Interviewer: The starting design is an antibody Fv against a putative monooxygenase from Roseisalinus antarcticus.

Target: MEQPVEQRLVAKITAVPGKEAELGQMLTRLVTDTRSEEGCLRYDLYQDPDDAGTWIFVENWASYEIWQKHVNGPGFQAFKKAIVGIAATGPYKFDDFA

Starting design: VH: EVKLEESGGGLVQPGGSMKLSCAASGFDFSNYAMDWVRQSPEKGLEWVAEILPKSQNYAIHYAESVKGRFTVSRDDSKSSVYLQMNSLRAEDTGIYYCSGLVLGYWGQGTLVTVSA VL: QVVLTQSPGIMSASPGEKVTITCSASSSVDNMYWFQQKPGTSPKLWIYSTKYLNSGVPARFRGSGSGTSYSLTISRMEAEDAATYYCQQDDGDTVTFGGGTKLEIK

Co-folded model of the target and the binder:
Amino acid sequence: MEQPVEQRLVAKITAVPGKEAELGQMLTRLVTDTRSEEGCLRYDLYQDPDDAGTWIFVENWASYEIWQKHVNGPGFQAFKKAIVGIAATGPYKFDDFA
Amino acid sequence: EVKLEESGGGLVQPGGSMKLSCAASGFDFSNYAMDWVRQSPEKGLEWVAEILPKSQNYAIHYAESVKGRFTVSRDDSKSSVYLQMNSLRAEDTGIYYCSGLVLGYWGQGTLVTVSA
Amino acid sequence: QVVLTQSPGIMSASPGEKVTITCSASSSVDNMYWFQQKPGTSPKLWIYSTKYLNSGVPARFRGSGSGTSYSLTISRMEAEDAATYYCQQDDGDTVTFGGGTKLEIK
Repeated sequence: MEQPVEQRLVAKITAVPGKEAELGQMLTRLVTDTRSEEGCLRYDLYQDPDDAGTWIFVENWASYEIWQKHVNGPGFQAFKKAIVGIAATGPYKFDDFA
Repeated sequence: EVKLEESGGGLVQPGGSMKLSCAASGFDFSNYAMDWVRQSPEKGLEWVAEILPKSQNYAIHYAESVKGRFTVSRDDSKSSVYLQMNSLRAEDTGIYYCSGLVLGYWGQGTLVTVSA
Repeated sequence: QVVLTQSPGIMSASPGEKVTITCSASSSVDNMYWFQQKPGTSPKLWIYSTKYLNSGVPARFRGSGSGTSYSLTISRMEAEDAATYYCQQDDGDTVTFGGGTKLEIK
């Protein structure tokens, strides 16, 4: 049987102008909830020091299938519904390349 | 652990009123939409209402069958959602569930019986 | 609104049999959700976003489909799988459920 391959990725999300603080609060809560999910190995939030509305997640998941369950799961889907009109772009996923 | 607990059901006559409550815990209630879903032998599962979080201006949606008679509300400070039911009809009889995280979690339900 | 039609309404299966429950939508939907309900309990999210098993759901369950045609399959029926299964969709405006499929053990 093949061993699951740890997934490493980055996600970027930006705020609607004027919604930076609100998005930041929502993203901080998402971090707390996501870290408790089975197979979440890392879920850290960073803010662009030169752009208060730009945020980056650094994520490690035990497998690709676990990451798929997260993004398709009720918790993340509820989050996506809650940020309509708060987030301007993203979240966009970037896979590790090198 | 996510936990949803409905209360307030019981027997009521047609034309009467009743208020259901749902207490939530184990998640950040104020960030998420909450739904009411009911179940009867005749109609099975039927979505009733949804109230969106503060980020969405507490927008409310109702099934057509209950518009004008039911009012959903929430109190984020108490992590609670409510369903005020007025002008009750026999067809409103059923088990009423509150549900959260896009129907991912359900309470135990509370029975509402509308009968003369 | 999208009408969901489940088939069959009631069925029986012997232990070890393959079970397939279908859900047909009146117009195309992006995903299908499945709930399991046993008498005296609330529905439980069983399969989400068409194919993903919720926590605690046995691996013998599978969800599949696209467009207007979706299914829930049990590769080998077990006694504990006897329950009513509901499909559900959310088209962004309204939430609708199928009428349910009662699955009984022989």

How does it sit?

Designer: Mostly across the target's helices. Every structure and outcome here is computed, not measured. Binder residues carry HC or LC for heavy or light chain, numbered sequentially along each; unlabelled residues are the target's.

HC D28 and HC E50 form salt bridges with R29 and K81, HC Y32 hydrogen-bonds to D33, and HC S55 and HC Q56 bond to the backbone around A82. The light chain covers Q68 to P74.

Interviewer: The first step is HC G104->F, at a CDR-H3 glycine that grazes P74. What happens?

Designer: Predicted binding is reduced, and no reliable pose emerges. The ring may be hard to accommodate in this version of the loop.

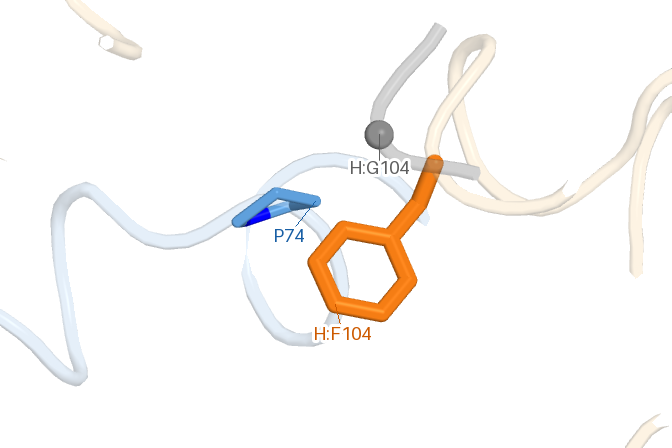
HC G104->F beside target P74, with the old side chain gray, the new one orange and target residues blue. The close-ups each come from a single predicted structure, whose polar contacts are dashed; a bond that most other predictions lack is treated as absent in the text.

Interviewer: Next is HC S55->R/LC Y48->N/LC Y52->M. The serine bonds to A82's backbone and touches I86. Both tyrosines lie against K69 and N72, and LC Y48 also bonds to K69's backbone.

Designer: The trio reduces predicted binding and leaves the placement uncertain. Removing two rings may cost packing, but no substitution can be singled out.

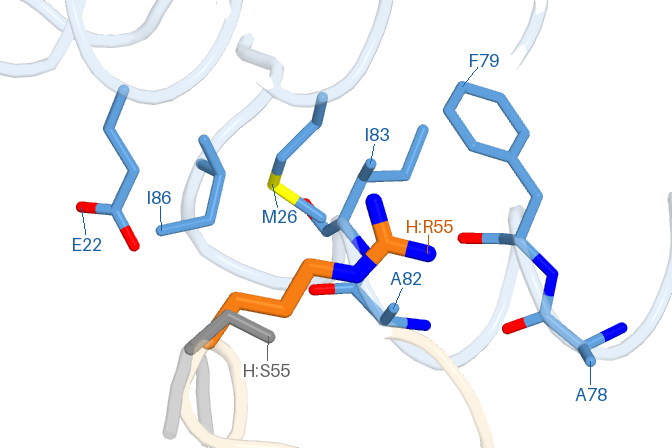
HC S55->R, laid onto the earlier design's pose, near target M26, A82 and I86.

Interviewer: What about HC D28->S/HC S55->A/LC Y52->F? These residues contact R29, A82 and the Q68 patch, respectively.

Designer: Predicted binding is reduced, again without a dependable pose. A charge and two hydroxyls disappear from their positions together, so the cause is unclear.

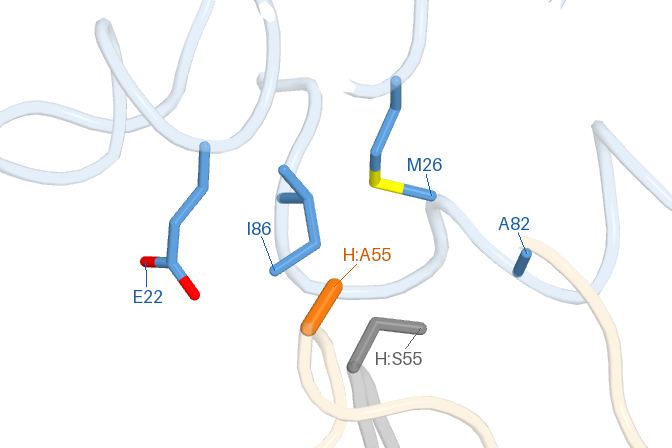
HC S55->A near target E22, M26, A82 and I86.

Interviewer: Then HC S30->T/HC S55->N/LC L53->Y? HC S30 has no lasting contact, HC S55 holds A82, and LC L53 bonds to K69 through its backbone.

Designer: The Fv finds no convincing position, and predicted binding is reduced. All three multiple substitutions so far replace HC S55, which suggests that serine matters without proving it.

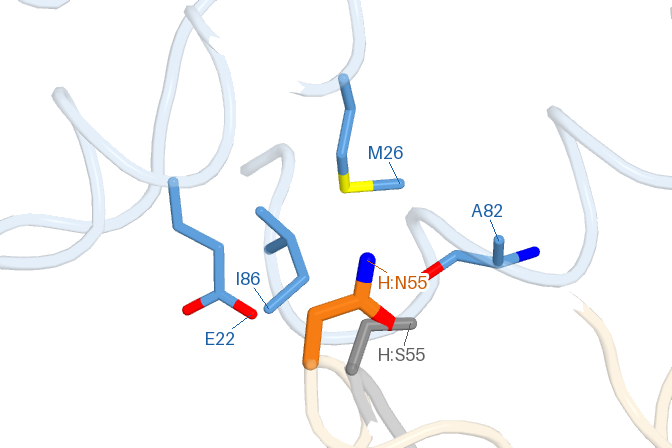
HC S55->N near target E22, M26, A82 and I86.

Interviewer: HC V102->L lengthens a CDR-H3 residue resting on A78. How does it fare?

Designer: Predicted binding is greatly improved, and this becomes the baseline. Leucine reaches Q77 as well as A78. Elsewhere, HC N31 gains packing and a backbone hydrogen bond at M26, and HC Y32 meets F79, though LC S49 stops packing against N72. The extra reach probably seats the heavy chain better on the helices.

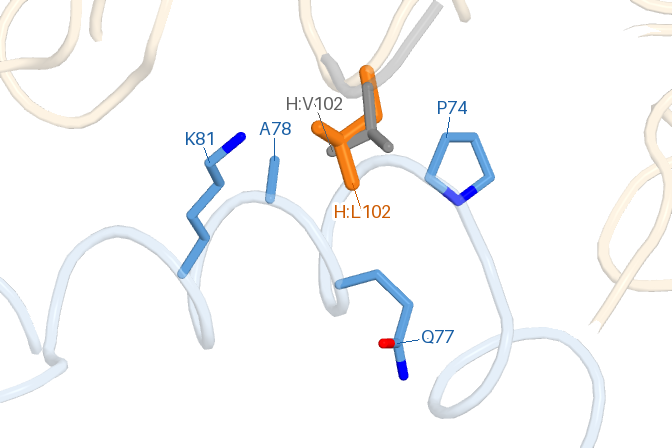
HC V102->L beside target P74, Q77, A78 and K81.

Interviewer: And HC L102->I, at that same contact with Q77 and A78?

Designer: That brings a large reduction in predicted binding. Isoleucine touches both residues, but HC N31 loses M26 and R29, despite new packing at V84 and N72. Like valine, isoleucine branches next to the backbone, which may shift how the Fv sits.

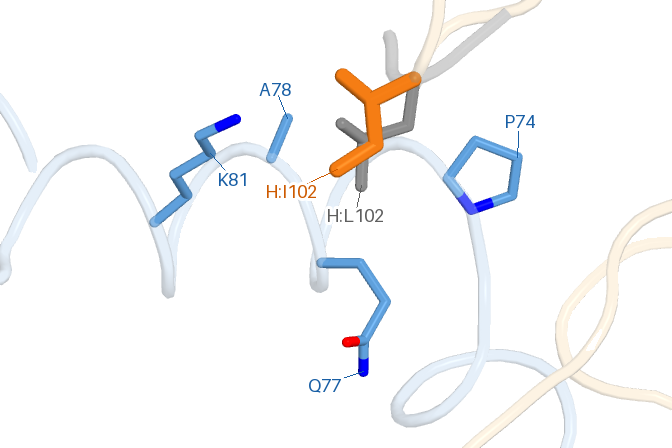
HC L102->I beside target P74, Q77, A78 and K81.

Interviewer: What does HC G104->E do, where the glycine only brushes P74?

Designer: Predicted binding is sharply reduced, with no trustworthy pose. One possibility is that the acid lacks a compensating charge nearby.

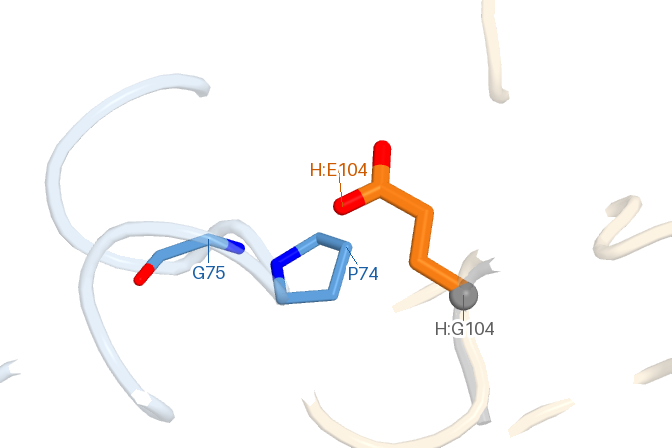
HC G104->E, laid onto the earlier design's pose, near target P74 and G75.

Interviewer: Now HC L101->R/HC G104->E/LC Y52->F. The leucine skims P74, G75 and A78, and the glycine skims P74. The tyrosine lies against Q68, K69 and N72, hydrogen-bonding to the last.

Designer: Together they improve predicted binding, and all three enter the baseline. HC R101 forms a salt bridge with D33 and touches G75 and A78. HC E104 rests on P74, LC F52 keeps the tyrosine's packing without its hydrogen bond, and HC N31 gains F79.

The glutamate that hurt alone is thus accepted in company. Arginine may balance its charge, though this step cannot apportion credit.

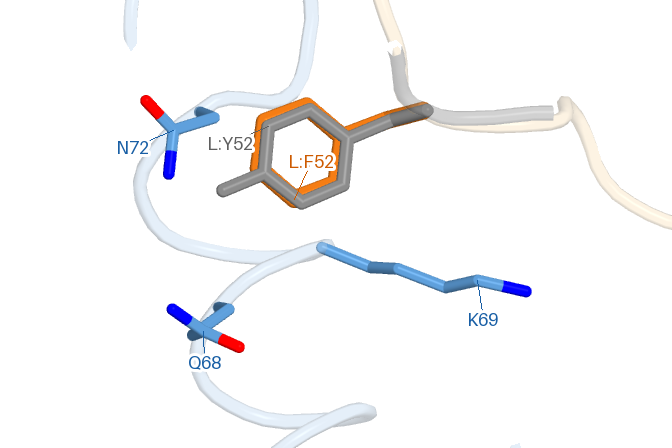
LC Y52->F against target Q68, K69 and N72.

Interviewer: LC G92->D changes a CDR-L3 residue with no regular target contact. Any effect?

Designer: Predicted binding is essentially unchanged, so the baseline stays. The aspartate appears too distant to find a partner. HC L52 loses its packing against K81, without evident cost.

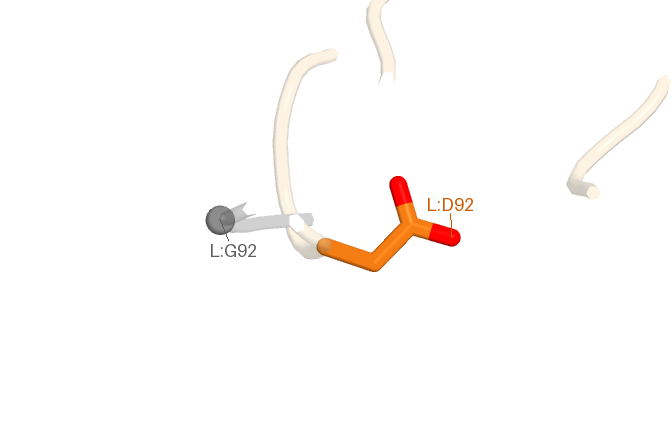
LC G92->D, with no target residue close enough to be drawn.

Interviewer: How about HC S55->D? That serine now touches M26 and I86 while bonding to A82's backbone.

Designer: Predicted binding is heavily reduced, and the pose becomes unreliable. Serine can donate a hydrogen bond to a backbone carbonyl, whereas aspartate normally cannot. It also brings negative charge into greasy surroundings near E22. A small, neutral donor seems to fit best.

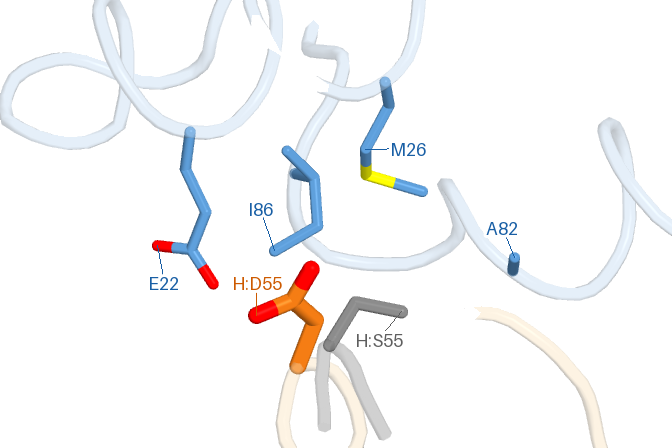
HC S55->D near target E22, M26, A82 and I86.

Interviewer: Consider HC D28->N/HC N31->A/HC L102->F. The aspartate contacts R29 and D33, the asparagine bonds to M26 and R29 and touches F79, and the leucine covers Q77 and A78.

Designer: The result is strongly reduced predicted binding. HC N28 keeps only R29 packing, HC A31 merely grazes A82, and HC F102 trades A78 for P74. Contacts from HC Y32 to F79, HC P53 to A82 and LC S55 to E38 also go. Lost CDR-H1 bonds and a displaced CDR-H3 contact could both contribute.

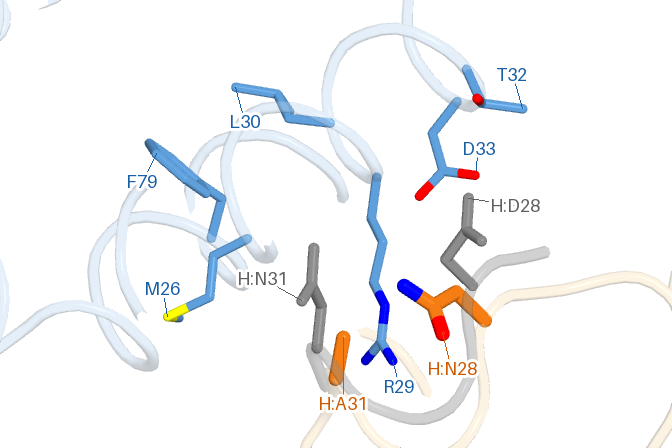
HC N31->A/HC D28->N near target M26, R29, D33 and F79.

Interviewer: What if HC L102->H alone replaces the leucine on Q77 and A78?

Designer: Predicted binding is reduced. Histidine leaves both for P74. Since phenylalanine also moves toward P74, flat rings seem poorly shaped for the leucine's spot.

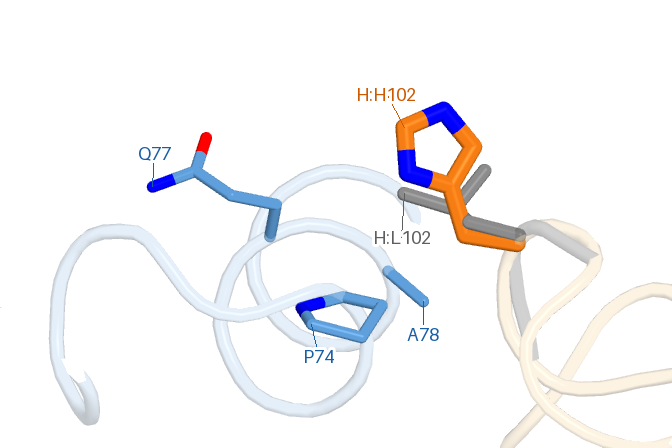
HC L102->H near target P74, Q77 and A78.

Interviewer: Next, HC D28->S. The aspartate touches R29 and bonds through its backbone to D33, with the two acids close together.

Designer: Here predicted binding is improved, giving a new baseline. Serine keeps those contacts and adds hydrogen bonds to D33 and to R29's backbone. It likely replaces charge repulsion with a useful hydroxyl. This substitution was part of an unfavorable trio earlier, but with other changes and before HC R101 paired with D33.

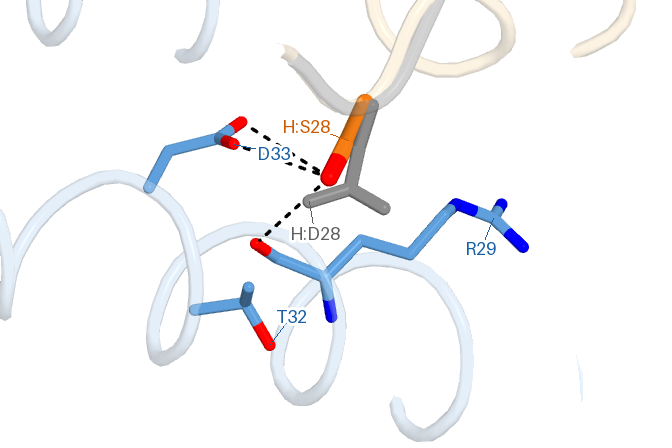
HC D28->S beside target R29, T32 and D33.

Interviewer: HC Y32->M replaces the tyrosine that bonds to D33 and lies against A78 and F79. What follows?

Designer: A reduction in predicted binding. Methionine makes no lasting contact, and HC S28 loses its bonds to R29 and D33, although HC Q56 gains packing on V84. The ring and hydroxyl probably bridge the two helices and steady CDR-H1.

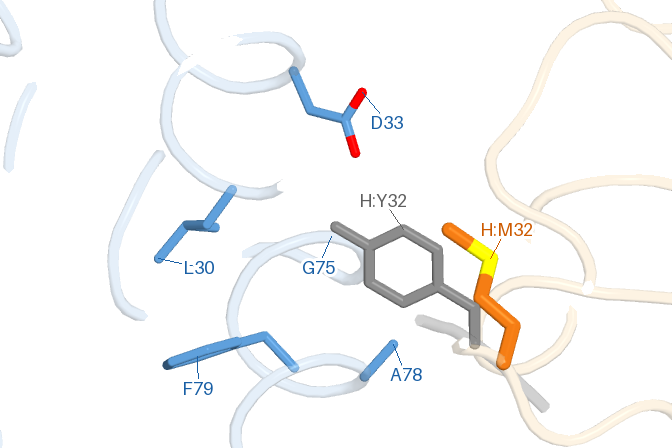
HC Y32->M near target L30, D33, A78 and F79.

Interviewer: And HC N31->H/HC L52->F/LC L53->I? The asparagine engages M26, R29 and F79, HC L52 touches K81, and LC L53 has its backbone bond to K69.

Designer: Predicted binding is reduced by a wide margin. HC H31 touches M26 and R29 without hydrogen bonds, HC F52 loses K81, and LC I53 hardly reaches K69. HC S28's bonds vanish too. K81 gains packing from HC L102 and a salt bridge with LC D90, which apparently cannot offset the lost hydrogen bonds. Individual blame remains uncertain.

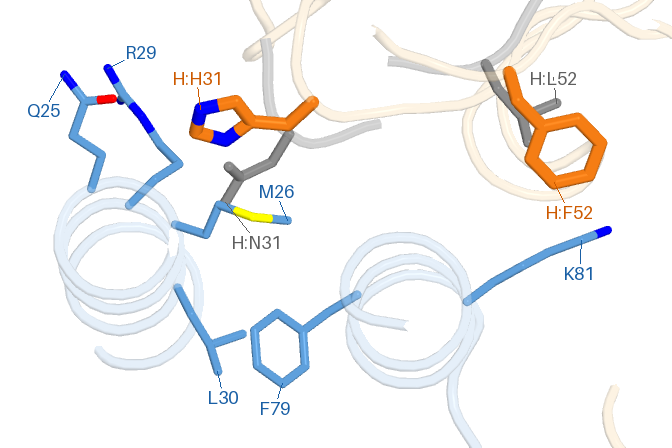
HC N31->H/HC L52->F near target M26, R29, F79 and K81.

Interviewer: What about LC S55->G, at a serine in faint contact with E38?

Designer: It leaves predicted binding about unchanged, and the serine stays. Glycine drops the contact, which presumably contributes little.

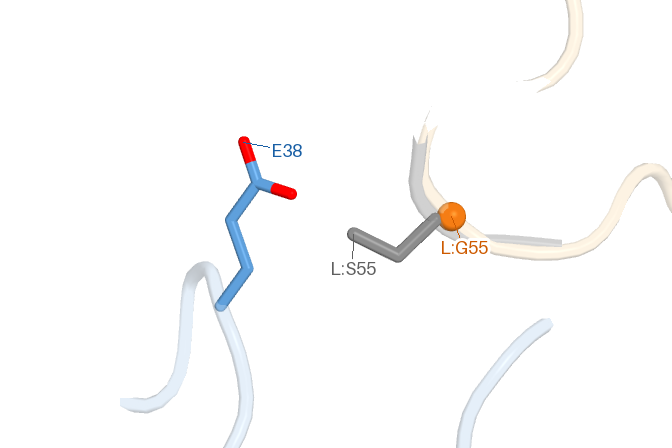
LC S55->G near target E38.

Interviewer: And HC E104->F, where the glutamate rests on P74?

Designer: Predicted binding is reduced. Phenylalanine still touches P74, but HC R101 loses its salt bridge with D33. The glutamate may therefore help position the arginine, which would fit its being unfavorable without it.

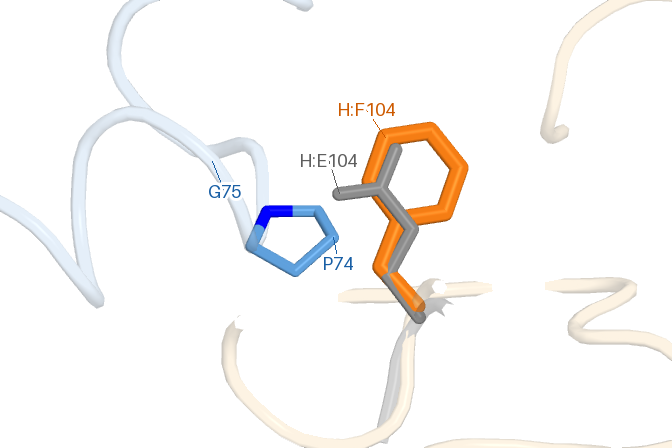
HC E104->F beside target P74 and G75.

Interviewer: Which design is best overall?

Designer: The one carrying HC D28->S/HC L101->R/HC V102->L/HC G104->E/LC Y52->F. Its predicted binding is greatly improved over the start, with a confidently modelled interface.

Final design: VH: EVKLEESGGGLVQPGGSMKLSCAASGFSFSNYAMDWVRQSPEKGLEWVAEILPKSQNYAIHYAESVKGRFTVSRDDSKSSVYLQMNSLRAEDTGIYYCSGRLLEYWGQGTLVTVSA VL: QVVLTQSPGIMSASPGEKVTITCSASSSVDNMYWFQQKPGTSPKLWIYSTKFLNSGVPARFRGSGSGTSYSLTISRMEAEDAATYYCQQDDGDTVTFGGGTKLEIK

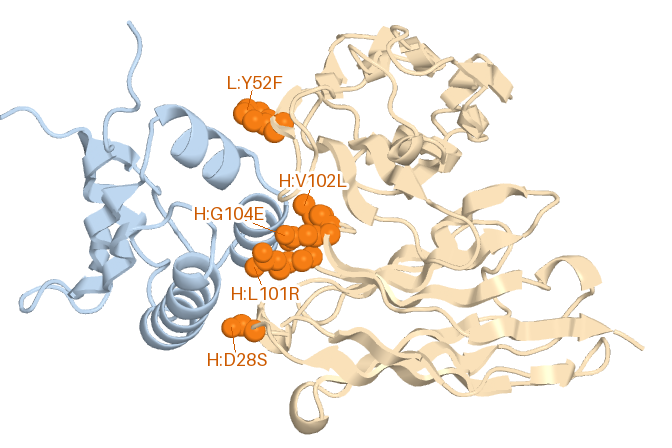
The whole final complex, with the target pale blue, the binder pale orange and side chains that differ from the start as orange spheres.

Interviewer: What does this target want from a binder?

Designer: The predictions favor hydrogen-bond donors and a positive charge around D33: HC S28, HC Y32 and HC R101, the last accompanied by HC E104. HC N31 supplies polar bonds to M26 and R29, while Q77 and A78 prefer leucine at HC 102. A small hydroxyl at HC 55 suits the A82 backbone. HC Q56 bonds alongside it and HC E50 pairs with K81, though neither is varied here. Aromatic LC Y48 and LC F52 cover the K69 and N72 patch.

The predictions disfavor acids at HC 28 and HC 55, rings or branching next to the backbone at HC 102, phenylalanine at HC 104, and glutamate there on its own. Above all, they favor keeping the CDR-H1 hydrogen bonds, which are repeatedly lost when predicted binding is reduced.